A tryptophan, flanked by other hydrophobic side chains, marks the largely helical site that this antibody Fv covers on a Myb-like DNA-binding domain-containing protein from Melghirimyces algeriensis. All structures and outcomes here are model predictions, and real binding may differ.

Target sequence: MLSRPWRMEEDELLVKWVDRFRKMGMSRSETFEYIAEQLNRSAKACNERWNILRRSTHHYSGKKNDSSQKSRWKYMEEKLEANSQEIRQLIQENRRMREEMRFFEKMLLEEYQLLIRLLEQKQPKGRIHRL

Starting Fv: VH: QVQLQQSDAELVKPGASVKISCKASGYDFTFYPIHWVKQKPEQGLEWIGYIFPFNDKIKYNEKFKGKATLTADKSSSTAYMQLNSLTSEDSAVYFCKMHFKDYWGQGTTLTVSS VL: DIVMTQSQKFMSTSLGNRVSVTCKASQNVKSYLAWFQQKPGQSPKTLIYSASNRLSGVPDRFTGSGSGTDFTLTINNVQSEDLAEYFCQQYSSYPYTFGGGTKLEIK

Predicted complex (target, then binder):
């Protein structure tokens, strides 16, 4: 009911605001409460989405001690989500690029066929090849 | 450079309506809420509400529901506040501002003369 | 509505002194409190948010402290340009509300 997919525009805004508020020294709690209010989401949902988006560009931090095994589990989970998102994005980009290539191929083919018809109307032979 | 430029001072009669503009420049207008604040010398500052152009979310101070109407035009990067059924109590300086930033409009003085 | 009270309407001091402007909330506002400065004839200027976080460009002689209901803006080494009115604002709960203001005068 209140759980809805995240749009790209919302992802972009979330990333921008978290970065801005972190640079301003704002606490993590206040940051996500404010963002949640503005986007009509829960602070938990914003925090979870941020962690997913952050993983797409991150690698393991050097922090350790008795929490290092828990950090490895979190790192592996974050890396799997980031890779999954990246794969989906690459698939979409690949599909778009293939559609663009087909569009240009069709456009060039249509122009070539038009030129052939115009030249054949003035020289009624099967092809353009002679003097 | 971020700038919030408000419309000029207004002198109006009781019962009229006025629409104050706040034109934003130097940033992505849709990504930040615009807040409106009323200032009277004897009553200090009052928060009227905000509009968030990203999703058209509006929040009003209950005191100003019915008095103020907040809108935004994304194509011109301009936020508006309309004040209805004006009385002398509406005479004030009105500011638009961004939250968590030091960007305030220059203020619009509204004078409602009897 | 959360009432924000600045009990000192006026304060007078000398250059170089230390002054403290107080602000009390009628309910717990956590650390969701901002401080503003307004010089005569100008728009307000944001000094501090989140009770203690100075905005970029605000001199470090301005210090915010407190949480919950009791907040203080401290101005160390008061300068002549600090002649202004100072307001607190809570943004914990709607409607956001301001204190009544404290006018700082320099002798």
């Amino acid at each position: 009911m209140l759980s809805r997919p995240w749009r790209m525009e919302e992802d972009e805004l979330l990333v921008k605001w978290v970065d801005r508020f972190r640079k301003m020294g704002m606490s993590r709690s206040e940051t996500f409460e404010y963002i949640a209010e503005q986007l009509n989401r829960s602070a938990k949902a914003c925090n979870e989405r941020w962690n997913i988006l952050r993983r797409s560009t991150h690698h393991y931090s050097g922090k350790k001690n008795d929490s290092s095994q828990k950090s490895r589990w979190k790192y592996m989970e974050e890396k799997l989500e980031a890779n999954s998102q990246e794969i989906r994005q690459l698939i979409q980009e690949n599909r778009r690029m293939r559609e663009e290539m087909r569009f240009f191929e069709k456009m060039l083919l249509e122009e070539y066929q038009l030129l052939i018809r115009l030249l054949e109307q003035k020289q009624p032979k099967g092809r353009i090849h002679r003097l | 450079q971020v700038q919030l430029q408000q419309s000029d001072a207004e002198l109006v009669k009781p019962g009229a309506s006025v629409k104050i503009s706040c034109k934003a420049s130097g940033y992505d207008f849709t990504f930040y809420p615009i807040h409106w604040v009323k200032q009277k010398p004897e009553q200090g500052l009052e928060w009227i509400g905000y509009i968030f152009p990203f999703n058209d979310k509006i929040k009003y101070n209950e005191k100003f529901k019915g008095k103020a109407t907040l809108t935004a035009d994304k194509s011109s990067s301009t936020a508006y506040m309309q004040l209805n059924s004006l009385t002398s109590e509406d005479s004030a300086v009105y500011f638009c501002k961004m939250h968590f930033k030091d960007y305030w409009g220059q203020g619009t003085t509204l004078t409602v003369s009897s | 509505d959360i009432v924000m009270t600045q009990s000192q309407k006026f304060m007078s001091t000398s250059l170089g002194n230390r002054v403290s402007v107080t602000c009390k909330a009628s309910q717990n506002v956590k650390s969701y409190l901002a401080w503003f400065q307004q010089k005569p004839g100008q728009s307000p200027k944001t000094l501090i948010y989140s009770a203690s976080n100075r905005l970029s460009g605000v001199p470090d002689r301005f210090t915010g402290s407190g949480s919950g209901t009791d907040f203080t803006l401290t101005i160390n080494n008061v300068q002549s340009e600090d002649l202004a009115e100072y307001f607190c604002q809570q943004y914990s709960s709607y409607p956001y509300t301001f204190g009544g203001g404290t006018k700082l005068e320099i002798k």

The tryptophan is W17, with K16 and R20 nearby and E30, E33 and E37 along a second helix. Antibody residues are marked heavy-chain or light-chain and numbered sequentially within each chain; unmarked residues are the target's. Each variant is compared with the parent, the best design so far.

## Variant 1

Heavy-chain Y50I and N55H replace hydrogen-bond partners of Q38, heavy-chain K101Y removes a charge beside R20, and light-chain Y94K replaces a hydrogen-bond partner of E37. Predicted binding is far weaker. No reliable pose emerges, and no single mutation can be blamed.

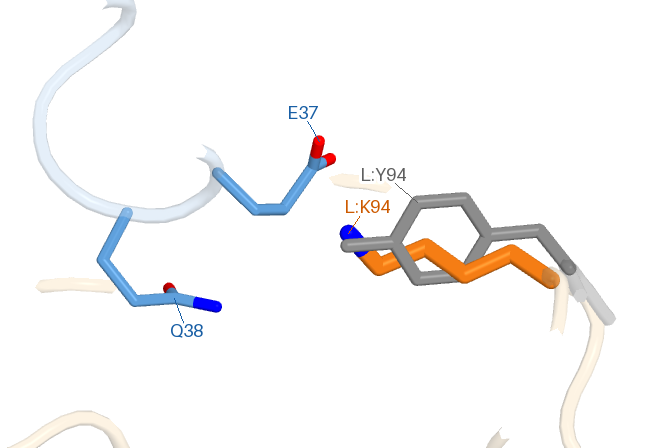
Light-chain Y94K overlaid near E37 and Q38, with old side chains gray, new ones orange and target residues blue. In every panel, a dashed line is a polar contact in that particular model; the text follows the consensus of the predictions, so the two can differ.

## Variant 2

Light-chain Y49L changes a framework tyrosine lying against M24. The mutation is predicted to be neutral and is not kept. Leucine still meets M24, suggesting that this contact needs no ring.

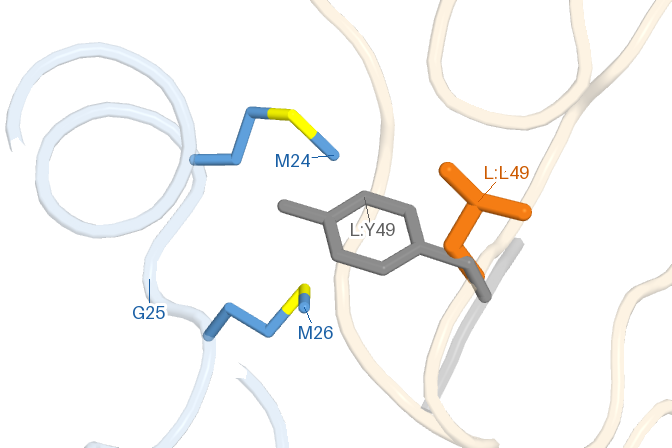
Light-chain Y49L beside M24, G25 and M26.

## Variant 3

Heavy-chain Y32R and F54L replace two rings, the first against W17 and R20, the second against E9, E10, L13 and L39. The variant is much less likely to bind, by the model. Its placement is uncertain; repulsion from R20 or reduced packing could contribute.

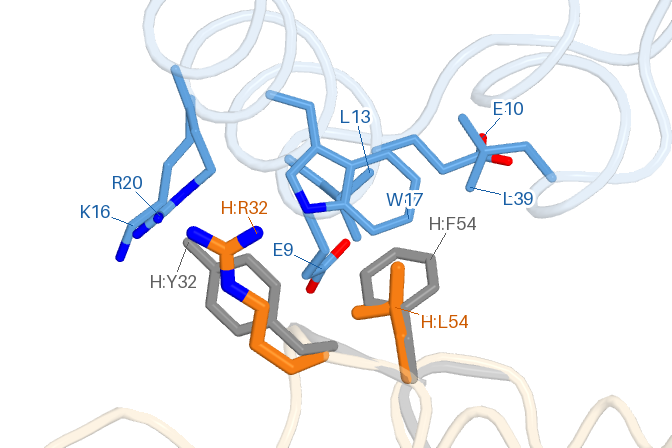
Heavy-chain F54L and Y32R overlaid near L13, W17, R20 and L39.

## Variant 4

Heavy-chain Y32N shrinks the residue covering W17 and R20, while light-chain N53V replaces a hydrogen-bond partner of the G25 backbone. The predicted effect is strongly negative. Without a dependable pose, lost packing and the lost hydrogen bond are only possible causes.

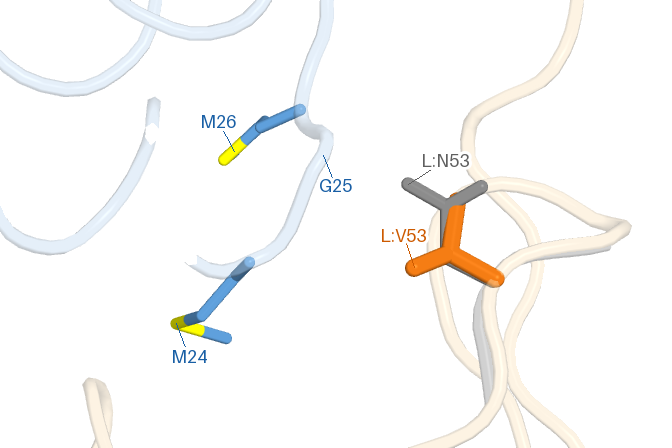
Light-chain N53V overlaid near M24, G25 and M26.

## Variant 5

Heavy-chain F54M alters the ring against L13 and L39, and heavy-chain N55F the amide bonded to the Q38 backbone. Light-chain L55V changes a residue grazing M24, and light-chain Y94E a hydrogen-bond partner of E37. The combination is predicted to bind far worse. The model cannot place it reliably, though a carboxylate facing E37 is a plausible liability.

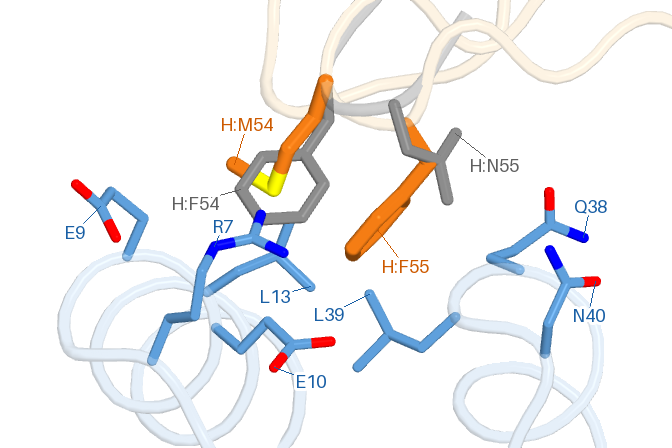
Heavy-chain F54M and N55F overlaid near L13, Q38 and L39.

## Variant 6

Heavy-chain F31E replaces a ring against E12, L13 and K16, and light-chain Y49F removes the hydroxyl from the tyrosine on M24. Predicted binding is stronger, and this becomes the parent. The glutamate keeps the backbone hydrogen bond to W17 and forms salt bridges with K16 and R20, while the phenylalanine reaches both M24 and M26. Charge pairing and hydrophobic packing may each help, outweighing a few contacts lost by the heavy-chain CDR3.

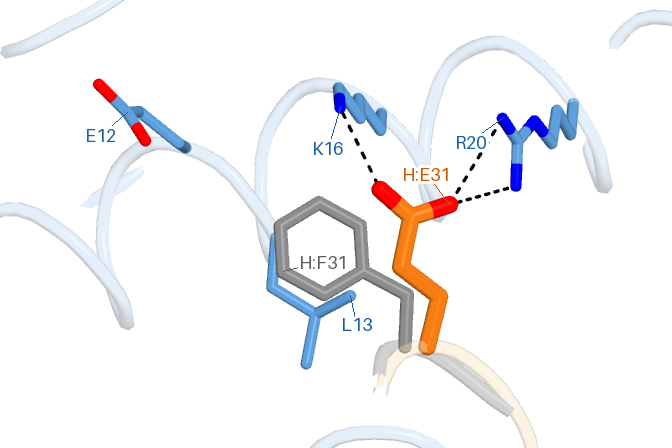
Heavy-chain F31E among E12, L13, K16 and R20.

## Variant 7

Light-chain Y91N shortens a hydrogen-bond partner of E30. Predicted binding is essentially unchanged, and the parent stays. Asparagine makes no lasting target contact, so that bond appears dispensable.

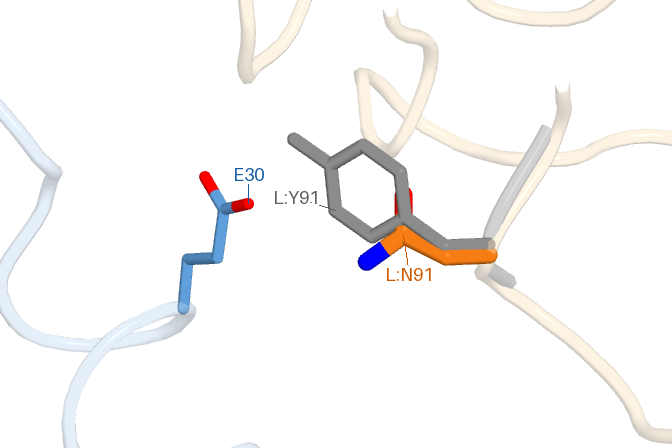
Light-chain Y91N near E30.

## Variant 8

Heavy-chain F52Y adds a hydroxyl to the ring against L13, W17 and Q38, and light-chain Y91L removes the hydrogen bond to E30. The pair is predicted to be strongly deleterious. No trustworthy pose results. Since that bond seems dispensable, a poorly accommodated hydroxyl is the likelier, though unproven, cause.

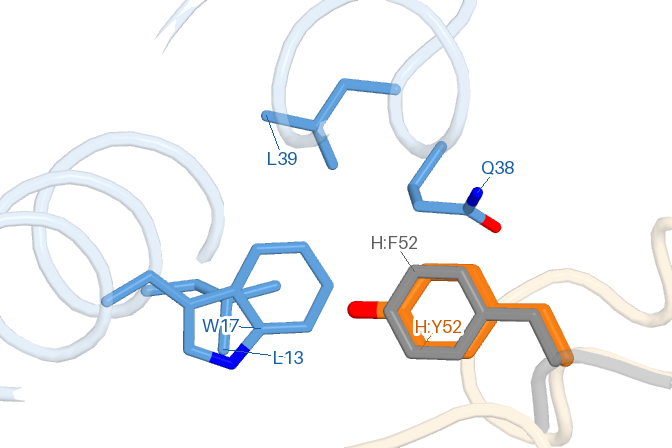
Heavy-chain F52Y overlaid near L13, W17, Q38 and L39.

## Variant 9

Heavy-chain E31L removes the partner of K16 and R20, and heavy-chain P33I replaces a proline touching Q38. Light-chain K30R changes the partner of E33, and light-chain F49V shrinks the ring on M24 and M26. This variant is predicted to bind much worse. Arginine still pairs with E33 and isoleucine meets W17, Y34 and Q38, but leucine forms no salt bridges and valine only brushes M24. Those losses may outweigh the added packing.

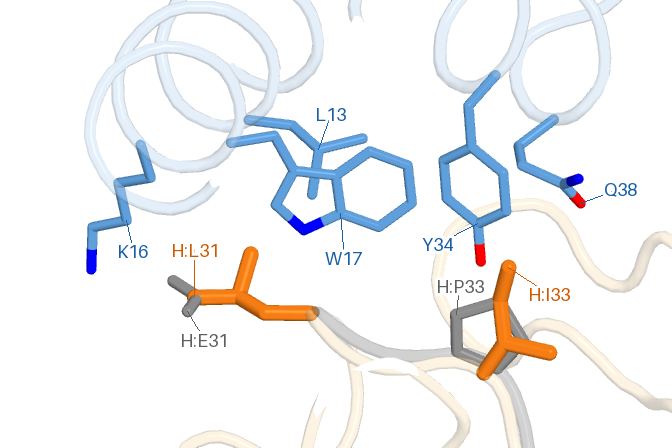
Heavy-chain E31L and P33I overlaid near L13, K16, W17, Y34 and Q38.

## Variant 10

Heavy-chain F52W enlarges the ring against L13, W17 and Q38, and light-chain Y91S shortens the partner of E30. Predicted binding is much weaker. Serine makes no stable contact. Tryptophan additionally reaches L39, but heavy-chain E31, Y50 and F54 each lose packing, which suggests crowding.

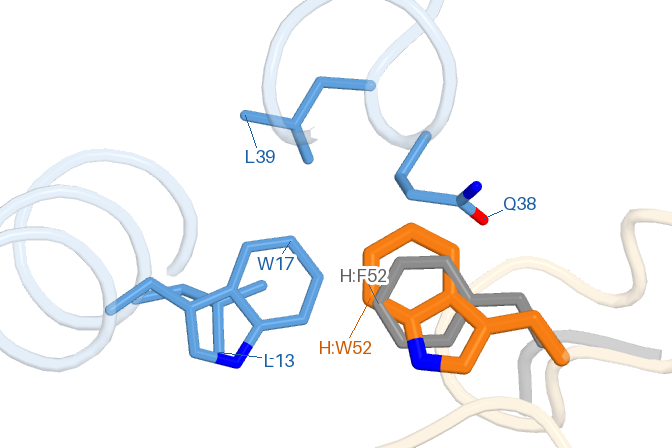
Heavy-chain F52W among L13, W17, Q38 and L39.

## Variant 11

Light-chain Y32G removes a side chain that rests on E30 and hydrogen-bonds to E33. The predicted effect is negative. Glycine preserves neither contact, which probably explains the loss.

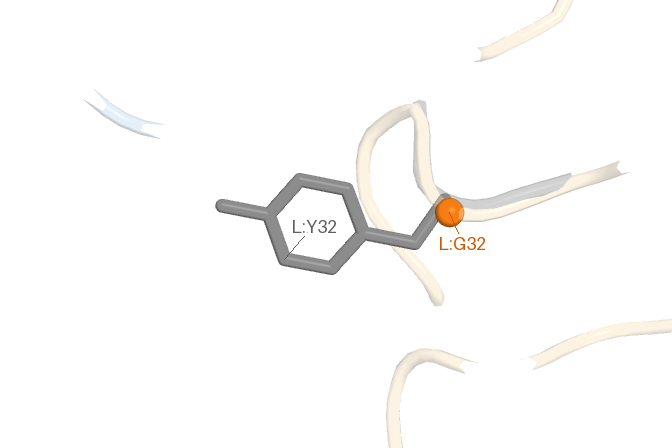
Light-chain Y32G, with no target residue close enough to be drawn.

## Variant 12

Heavy-chain K101E reverses the charge of a lysine that began beside R20 but has no persistent contact in the parent. The mutation is predicted to be beneficial and is carried forward. Glutamate only grazes R20 and M24, so the gain may reflect a better charge match near R20 more than any direct contact.

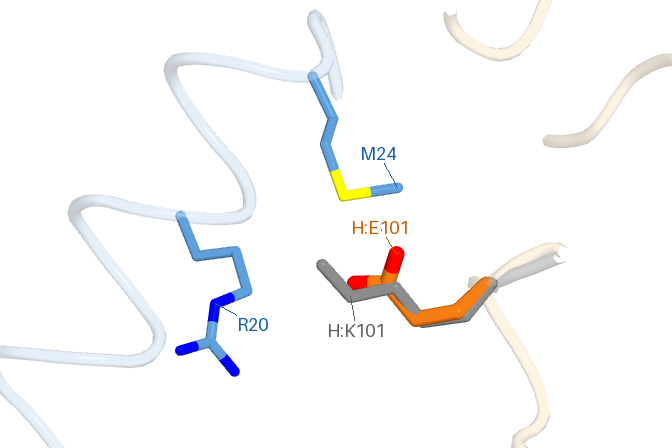
Heavy-chain K101E near R20 and M24.

## Variant 13

Heavy-chain F52V shrinks the residue against L13, W17 and Q38. The variant is far less likely to bind, by the model. Valine retains only slight contact with Q38, heavy-chain P33 loses W17, and heavy-chain Y50 loses its hydrogen bond to Q38. The ring apparently both fills this space and supports its neighbours.

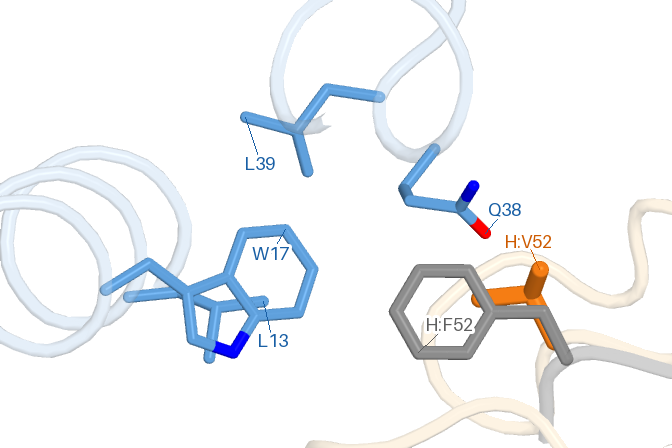
Heavy-chain F52V near L13, W17, Q38 and L39.

## Variant 14

Heavy-chain Y27W changes a residue without regular target contact, and heavy-chain Y32E one bonded to R20. Heavy-chain K57N shortens a lysine engaging E37, Q38 and N40, and light-chain Y91N again replaces the partner of E30. The set is predicted to be strongly deleterious. The pose shifts: glutamate pairs with R20 and tryptophan brushes it, but the heavy-chain asparagine hardly reaches the target and the light-chain one makes no firm contact. Losing the lysine's salt bridge and hydrogen bonds is a plausible cause.

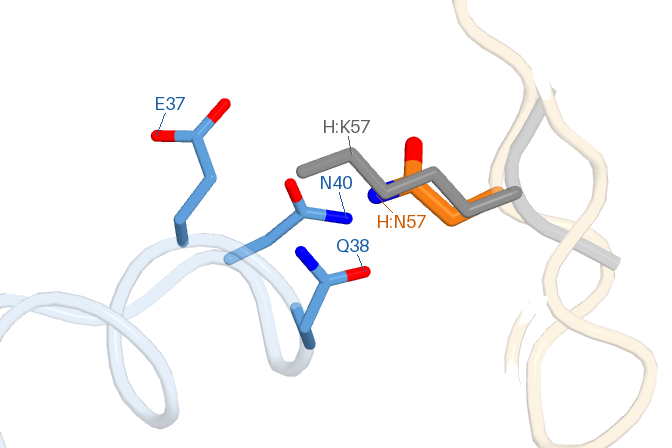
Heavy-chain K57N near E37, Q38 and N40.

## Variant 15

Heavy-chain H99F replaces a histidine in marginal contact with Y34. The predicted effect is negligible, and the mutation is dropped. Phenylalanine finds no steady partner, so this position seems to contribute little.

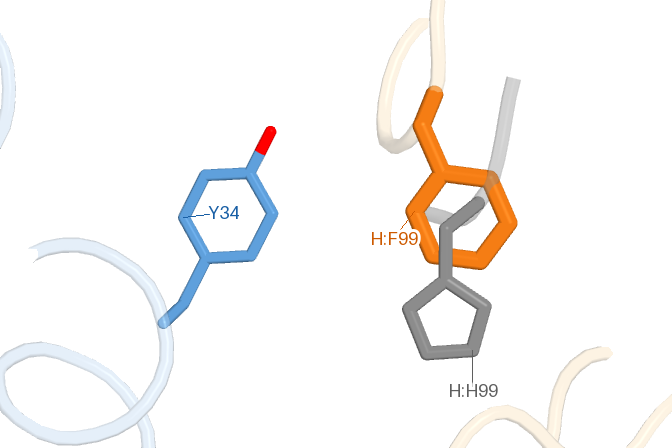
Heavy-chain H99F near Y34.

## Variant 16

Heavy-chain N55D alters the partner of the Q38 backbone. Light-chain Y32V and F49P replace the rings on E30 and E33 and on M24 and M26, respectively, and light-chain S50D replaces a serine bonded to E30. The variant is predicted to bind far worse. Its pose is unresolved, but lost packing and an acid facing E30 could both be unfavorable.

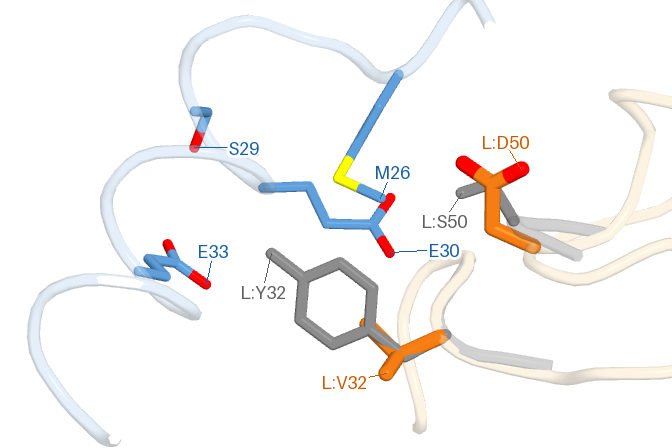
Light-chain S50D and Y32V overlaid near M26, S29, E30 and E33.

## Variant 17

Heavy-chain Y32L replaces the tyrosine bonded to R20. Light-chain K30R, Y32R and Y91R put arginines at positions contacting E33, both E30 and E33, and E30, respectively. Predicted binding is stronger, and all four are kept. Heavy-chain L32 lies against W17 and R20. Light-chain R30 keeps the E33 salt bridge, light-chain R32 pairs with both glutamates, and light-chain R91 makes no consistent contact. Added positive charge likely suits this acidic patch, although no mutation is isolated.

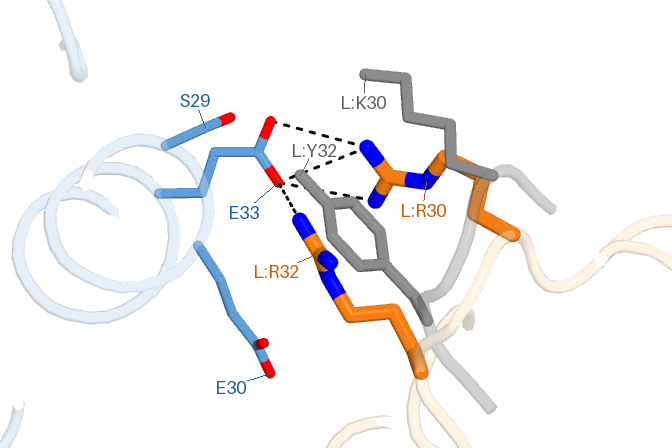
Light-chain Y32R and K30R near S29, E30 and E33.

## What the predictions favor

Variant 17 is the best overall and is predicted to bind far better than the start, with a confidently modelled interface. It carries heavy-chain F31E, Y32L and K101E, and light-chain K30R, Y32R, Y49F and Y91R.

Final Fv: VH: QVQLQQSDAELVKPGASVKISCKASGYDFTELPIHWVKQKPEQGLEWIGYIFPFNDKIKYNEKFKGKATLTADKSSSTAYMQLNSLTSEDSAVYFCKMHFEDYWGQGTTLTVSS VL: DIVMTQSQKFMSTSLGNRVSVTCKASQNVRSRLAWFQQKPGQSPKTLIFSASNRLSGVPDRFTGSGSGTDFTLTINNVQSEDLAEYFCQQRSSYPYTFGGGTKLEIK

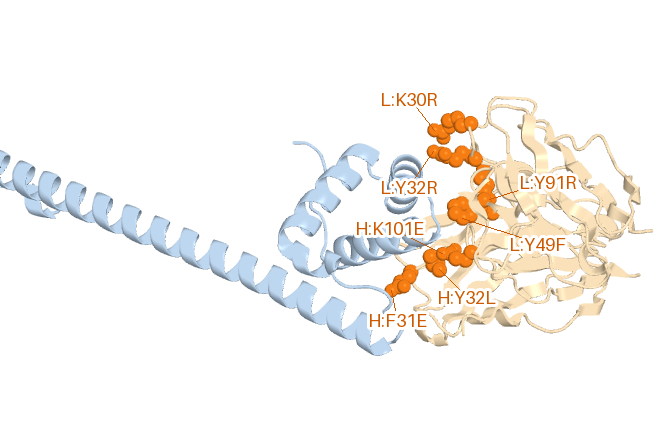
The final complex, with the target pale blue, the antibody pale orange and mutated side chains as orange spheres.

The predictions favor a hydrophobic centre with opposite charges on its flanks. Heavy-chain F52 against L13, W17 and Q38 is the clearest requirement: valine alone is very costly, and variants with larger rings also fare poorly. Heavy-chain L32, P33, F54 and F100 extend this packing, and light-chain 49 suits phenylalanine or another sizeable nonpolar residue against M24.

Acids are favored at heavy-chain 31 and 101, which pair with K16 and R20, respectively, in the final model. Basic side chains at light-chain 30 and 32 suit E30 and E33. Heavy-chain Y50, N55 and K57 and light-chain Y94 supply polar contacts from E37 to N40, and light-chain S50 and N53 bond to E30 and G25. These seem worth preserving, although they are changed only in combinations. Light-chain 91 and heavy-chain 99 appear more tolerant.

The predictions argue against resizing heavy-chain F52, stripping the side chain from light-chain 32, and placing like charges opposite R20, E30 or E37.